The starting design was a 66-residue, three-helix minibinder that had no reliably predicted way of sitting on its target, a bacterial YdhG-like domain-containing protein. All structures and binding effects here were computed, and it would take experiments to confirm them.

Target sequence: MKEETIETYIQKFPENIQEILKRVREIILSCNTELEETIKYGIPTFILHGNLVHFAAYKKHLGFYPDPSGVEAFKDKLEGYTISKGGIQFLYTESIPYDLIAEITLFRVKENIEKAQKKSV

Starting binder: SDLLAEIARMLRKYSPEILEDYRNGDISLEMGRRILREHQEDEDDPEVKRLFERFLERLEEIARRR

Here is the predicted structure of the unmutated complex.
Amino acid sequence: MKEETIETYIQKFPENIQEILKRVREIILSCNTELEETIKYGIPTFILHGNLVHFAAYKKHLGFYPDPSGVEAFKDKLEGYTISKGGIQFLYTESIPYDLIAEITLFRVKENIEKAQKKSV
Amino acid sequence: SDLLAEIARMLRKYSPEILEDYRNGDISLEMGRRILREHQEDEDDPEVKRLFERFLERLEEIARRR
């Protein structure tokens, strides 16, 4: 089996879910022009000086994985969502908060850039 | 079924990747466990769920050794 791109991953799902996944992918990519996209751990993964964020489609929810720092930094805006230390669930039957996904991704972009700059010094 | 064999091959393919990324600080243990747990919870086939559970156990063993 070859699940080698985010595009082929998305194509496996029903069309209404594909629309959501395509939108999430575009929003994440728009946060920085140097992001690389790949598949890790069987799910869409974005790279900028290491792992940045991931997402995955499940039967009833989208899983978004911005690392524990991304969840903690946005804890107040995440009230009402099911969260864990490293992940957030967004139900397909509710509005997907695309602007919040962008905010969290931008935070993680800043974190990874700053971390990489400190290591280069 | 052949689906179970395919899933087992996927888990073997990604297991070294998770281990390497954890050792390099590229994925936290908590994020890795959450991703795998959600895959397991979304799966209806009990044999596939057991494969995910065994992989989660291996990841936790590696984390304890540090």

Each candidate was built on, and compared with, the best design so far, called the reference. Residues belong to the binder unless labelled as the target's.

## Candidate 1

Binding was evaluated for M31T+H39M, both in helix 2, which were predicted to help it greatly. The binder now settled into a defined pose, with T31 hydrogen bonding to target D67 and M39 just grazing target Y41, I43 and Y58. A small hydroxyl side chain suits a carboxylate partner, so T31 may have helped anchor the helix, although neither change was tested alone. This became the reference.

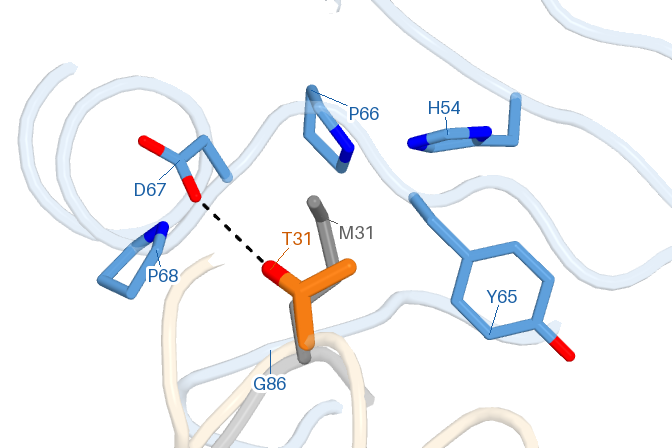
M31T near target H54, Y65 and D67, with the old side chain in gray, the new one in orange and target residues in blue. Dashes in these pictures mark polar contacts in a single prediction; the description keeps to bonds found in a majority of the models.

## Candidate 2

Binding-wise, the R34Y+E38I variant was predicted to be severely impaired. In the reference's helix 2, R34 rested against target Y65 and G86, while E38 lay against target Y58 and hydrogen bonded to target H61, Y65 and Q89. The variant had no dependable placement and was dropped. Isoleucine cannot make those side-chain hydrogen bonds, which may have been part of the problem.

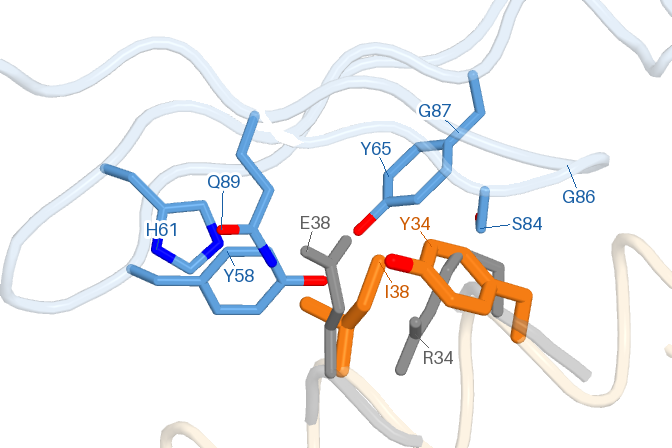
R34Y+E38I laid onto the reference pose, near target Y58, H61, Y65 and Q89.

## Candidate 3

In this binder, Y14R+E30G+E38M sharply reduced predicted binding. Y14 in helix 1 had touched target Y41 and G42, and E30 in helix 2 had touched target P68 and K85. No clear pose remained. Losing the aromatic ring, loosening a helix with glycine and removing the polar tip at 38 could each have contributed.

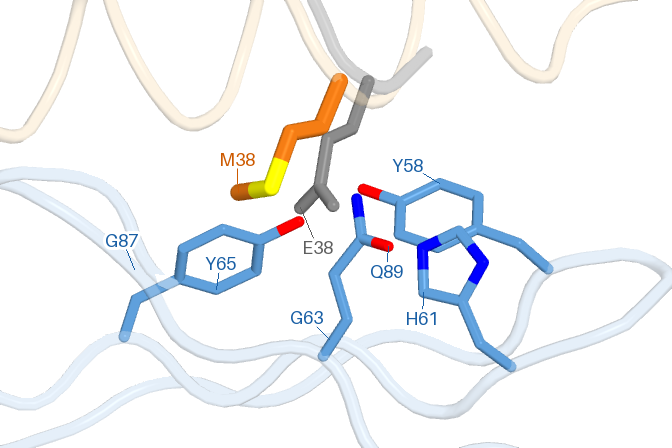
E38M overlaid on the reference pose, beside target Y58, H61, Y65 and Q89.

## Candidate 4

Incorporating Y14K+E38W+D42V was expected to reduce affinity greatly. K14 lost the tyrosine's contacts, and V42 in helix 2 gave up the aspartate's hold on target Y58 and K59. The salt bridge from D44 to target K59 went too.

W38 traded the glutamate's hydrogen bonds for one to the backbone of target A57 and lay against target Y9, G42, I43, A56 and Y58, while M39 settled onto target Y41. The new packing apparently could not make up for what was lost.

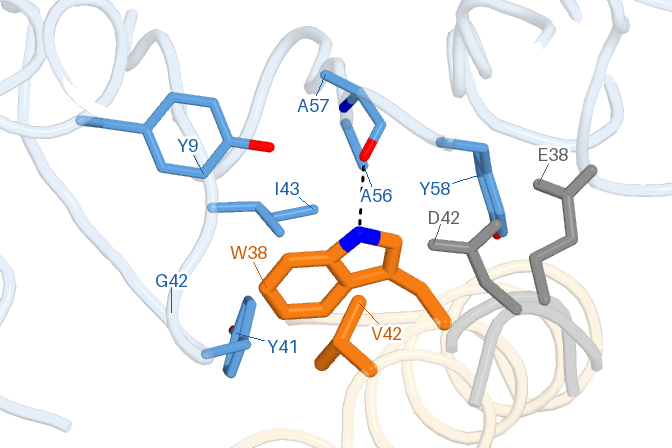
E38W+D42V with target Y9, Y41, I43, A57 and Y58.

## Candidate 5

Evaluation of S28D+R34F+E38V predicted that it hurt binding badly. S28, in the loop before helix 2, had hydrogen bonded to target D67 and touched target P68. Aspartate there would put two negative charges together, while the other changes stripped polar groups from beside target Y65. These were only plausible causes, since the variant could not be placed with confidence.

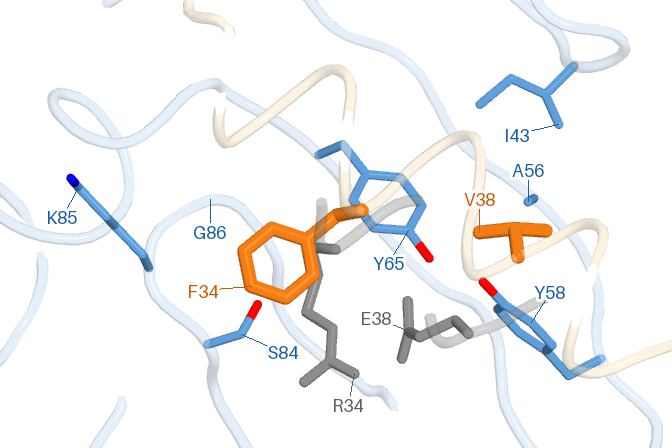
R34F+E38V with target Y58, Y65, S84 and G86.

## Candidate 6

For binding, the D21N+E30N+R34L variant was modelled as much worse. D21 in helix 1 had formed a salt bridge with target K40 and a hydrogen bond with target Y41, whereas neutral N21 only brushed them. N30 made no lasting contact, E17 lost its packing against target Y41, and S28 lost its contacts with target D67 and P68. L34 still reached target Y65 and G86, so the contacts pointed more toward the two lost acids, without proving it.

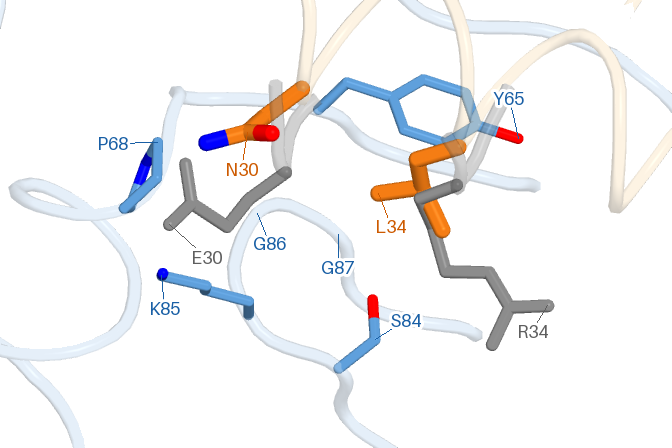
E30N+R34L near target Y65, P68, K85 and G86.

## Candidate 7

In this binder, E17W+D42M cut computed binding heavily. E17 in helix 1 had leaned on target Y41 and hydrogen bonded to its backbone, while D42 had made backbone-mediated hydrogen bonds with target K59. With both acids replaced by larger hydrophobic residues, no convincing pose emerged, perhaps because two separate attachment points were disturbed at once.

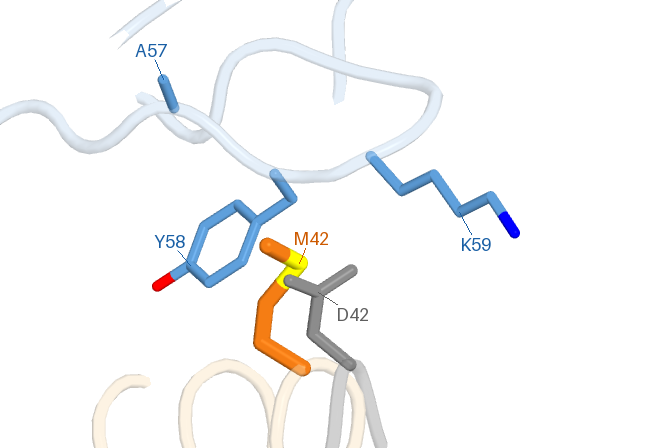
D42M beside target A57, Y58 and K59.

## Candidate 8

Incorporating Y14R+T31M+M39H was predicted to lower affinity by a wide margin. This undid candidate 1 and added an arginine that found no steady partner. M31 lay against target H54, Y65 and D67, but the hydrogen bonds from T31 and S28 to target D67 were gone. H39 gained packing and a hydrogen bond with target Y58, apparently too little to compensate. That fitted a role for the T31 hydroxyl, though losing Y14 may also have mattered.

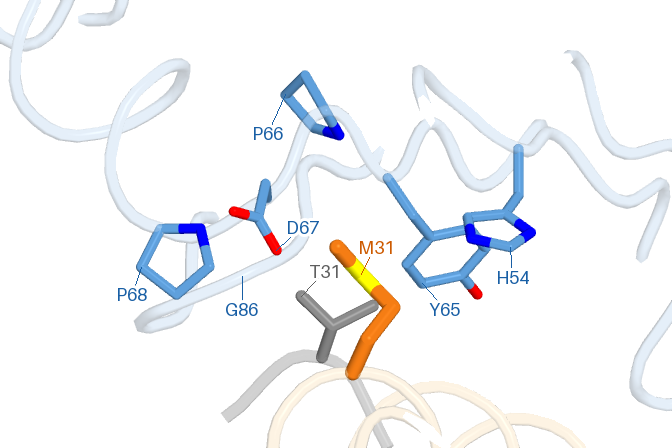
T31M near target H54, Y65, D67 and P68.

## Candidate 9

Binding was assessed for P16A+I27L+E38N, which gave a large predicted gain. A16 in helix 1, like the proline, had no steady target contact, and L27 in the loop kept the packing against target Y41. The shorter N38 gave up target H61 and Q89 but still touched target Y58 and hydrogen bonded to target Y65, against which T31 now also packed.

The contacts alone did not explain so large a gain. Alanine may have steadied the helix, or leucine and asparagine may have allowed a closer fit. All three changes were carried forward in the new reference.

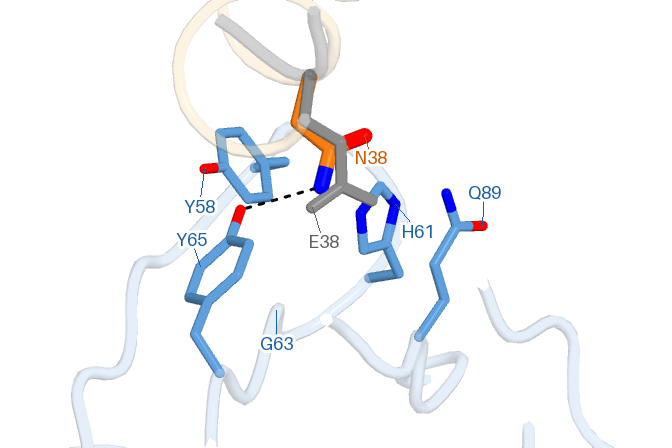
E38N among target Y58, H61, Y65 and Q89.

## Candidate 10

Binding-wise, the E6A+L51I variant was essentially unchanged in the prediction. Position 6 in helix 1 and position 51 in helix 3 made no lasting target contact before or after, which probably explained the tolerance. The reference stayed as it was.

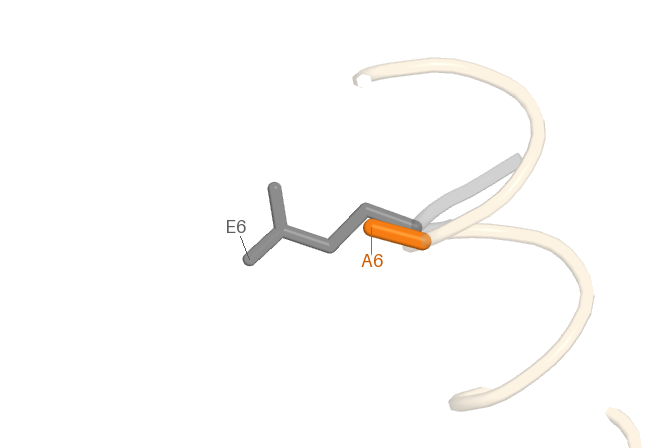
E6A, with no target residue close enough to be drawn.

## Candidate 11

In this binder, L3Y+K49R+R50A did not appreciably alter modelled binding. Neither the old nor the new residues engaged the target, at position 3 in helix 1 or at 49 and 50 in helix 3. An extra aromatic ring presumably offered little without a partner, and the changes were not kept.

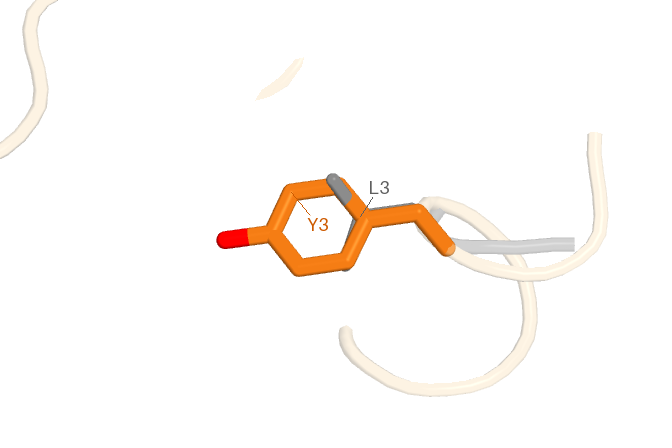
L3Y, with no target residue within drawing range.

## Candidate 12

Incorporating S28A+E43Y+V48A was expected to leave affinity about the same. A28 lost the serine's side-chain hydrogen bond to target D67 but kept the backbone one, along with its packing against target P68. R34 also slipped off target Y65. Loop position 43 and helix 3 position 48 stayed out of the interface. The hydroxyl at 28 therefore looked dispensable, but the reference was retained.

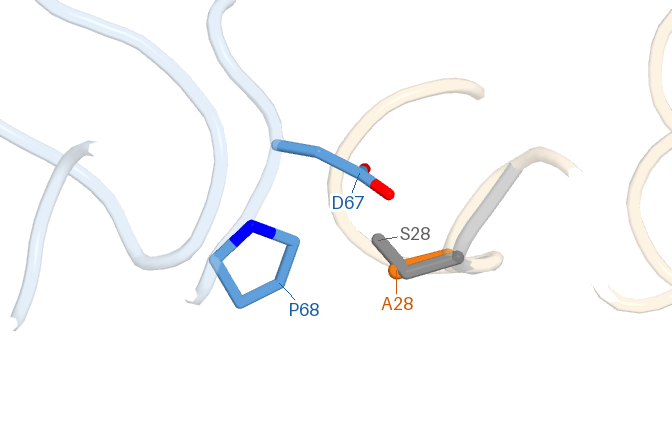
S28A beside target D67 and P68.

## Candidate 13

Binding was evaluated for A8D+E20R+S28A, which was predicted neither to help nor to hurt much. In helix 1, D8 stayed clear of the target, while position 20, previously unengaged, now brought a positive charge close to target K40. A28 behaved as before, R34 again lost target Y65, and E30 gained a salt bridge with target K85. The repulsion and attraction may have cancelled, or both may have been weak. Nothing was carried forward.

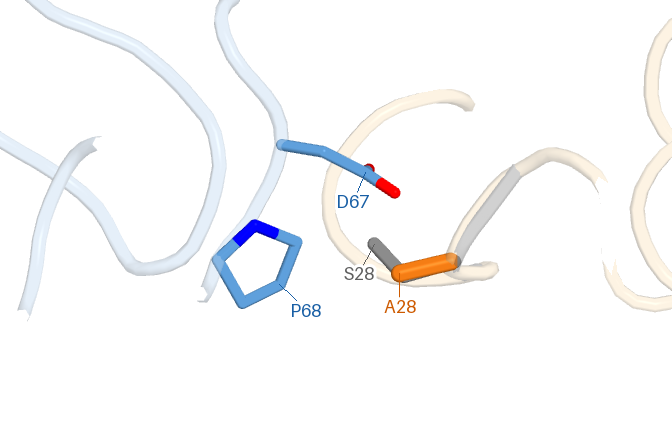
S28A with target D67 and P68 alongside.

## Candidate 14

In predicted binding, the S28A+R58Q+R66Q variant was about level with the reference, which stayed in place. Positions 58 in helix 3 and 66 at the chain's end had no steady target contact either way. A28 once more kept its backbone hydrogen bond to target D67 and its contact with target P68, reinforcing the idea that the loop's placement mattered more than the serine hydroxyl.

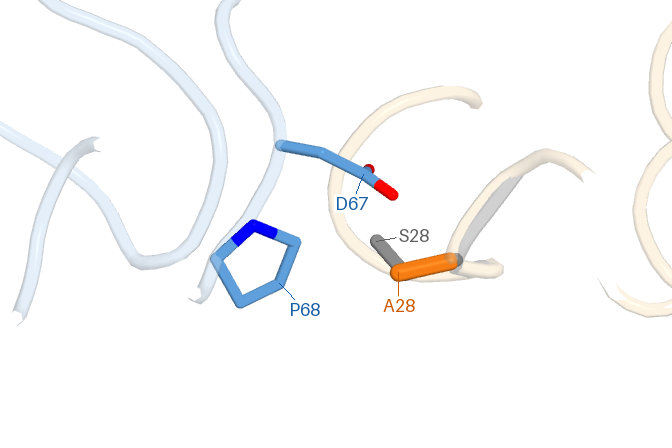
S28A next to target D67 and P68.

## Candidate 15

In this binder, K13R+K49R made no real difference to computed binding. Both swaps, in helices 1 and 3, preserved a positive charge at positions without a stable target partner, so there was probably little for the interface to respond to.

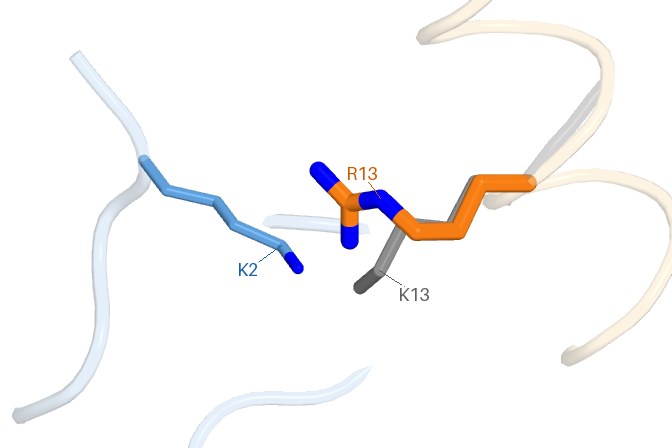
K13R with target K2.

## Candidate 16

Incorporating E17L+T31F was predicted to weaken affinity severely. L17 rested against target K40 and Y41 but could not hydrogen bond to the latter's backbone. F31 touched target H54 and Y65 but lost the bond to target D67. Elsewhere, D21 and loop residue D26 lost hydrogen bonds to target N51, and D26 came away from target G50, although E30 gained a salt bridge with target K85. The hydrophobic replacements seemed to disturb polar contacts well beyond their own positions.

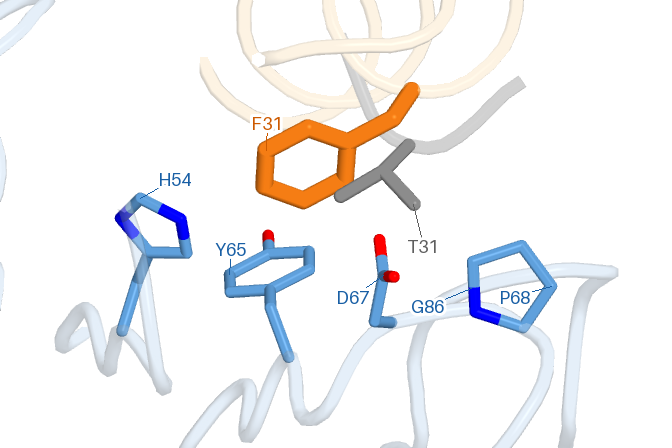
T31F near target H54, Y65 and D67.

## Candidate 17

Evaluation of K13R+E43Y+R50A predicted little effect on binding in either direction. These positions, in helix 1, the loop after helix 2 and helix 3, had no persistent target contact before or after. Each change had already appeared in a neutral candidate, and combining them gave no reason to replace the reference.

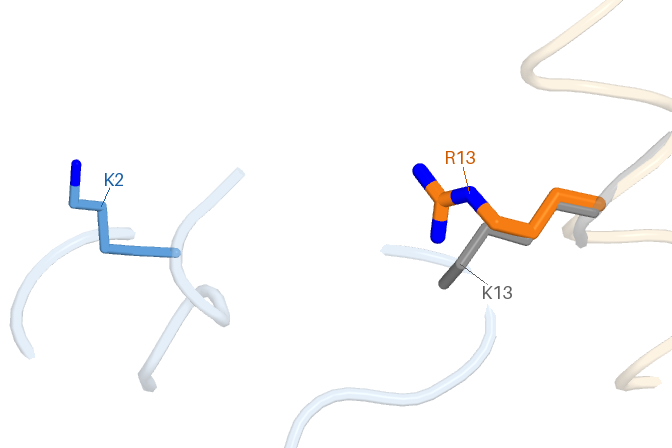
K13R shown alongside target K2.

## Candidate 18

Binding-wise, the Y14R+D21Y+L27F variant was computed to be strongly impaired. All three original residues had touched target Y41, and D21 had also paired with target K40 and hydrogen bonded to target Y41 and N51. The variant had no reliable pose. Removing that charge and crowding two new rings around target Y41 were plausible causes, as was the loss of Y14.

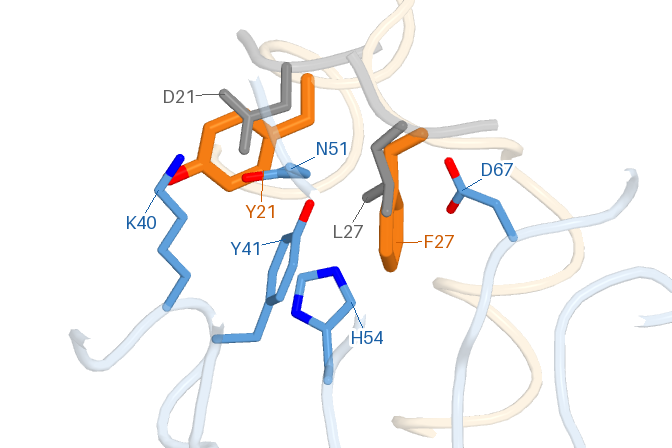
D21Y+L27F with target K40, Y41, N51 and H54.

## What the predictions favored

The best design was candidate 9, which carried P16A+I27L+M31T+E38N+H39M relative to the start. It was predicted to bind far better, with a confidently modelled interface.

Final binder: SDLLAEIARMLRKYSAEILEDYRNGDLSLETGRRILRNMQEDEDDPEVKRLFERFLERLEEIARRR

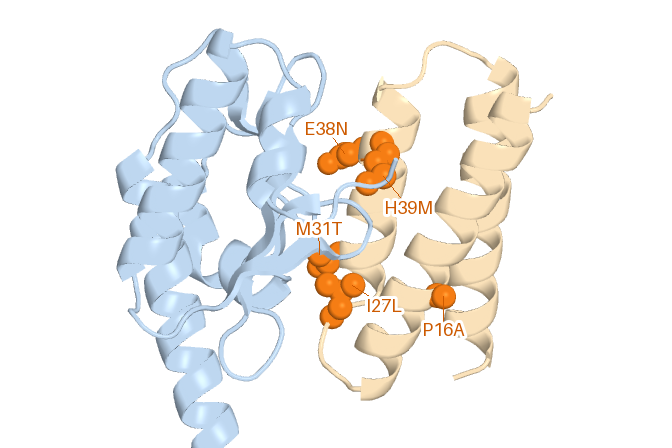
The final complex, with the target in pale blue, the binder in pale orange and side chains that differ from the start as orange spheres.

The predictions favored a binder that surrounded target Y41 with aromatic and aliphatic side chains (Y14, I18, L27 and I35) and edged that patch with acids. E17 bonded to the backbone of target Y41, D21 paired with target K40, and both D21 and D26 held target N51.

Around target Y65 and D67, they favored compact residues: serine or alanine at 28 with its backbone bonded to target D67, threonine at 31, and asparagine at 38 bonded to target Y65. The longer E30 and R34 rested against target K85 and against target Y65 and S84, respectively. At the far end, the acids D42 and D44 engaged target K59.

The things to avoid were hydrophobic replacements at 17, 31, 34, 38 or 42, a positive residue in place of Y14, loss of the acids at 21 or 30, and aspartate at 28. Each appeared only in combinations with much worse predicted binding, so individual blame remained uncertain. Changes in helix 3 and early helix 1 were tolerated but brought no predicted gain.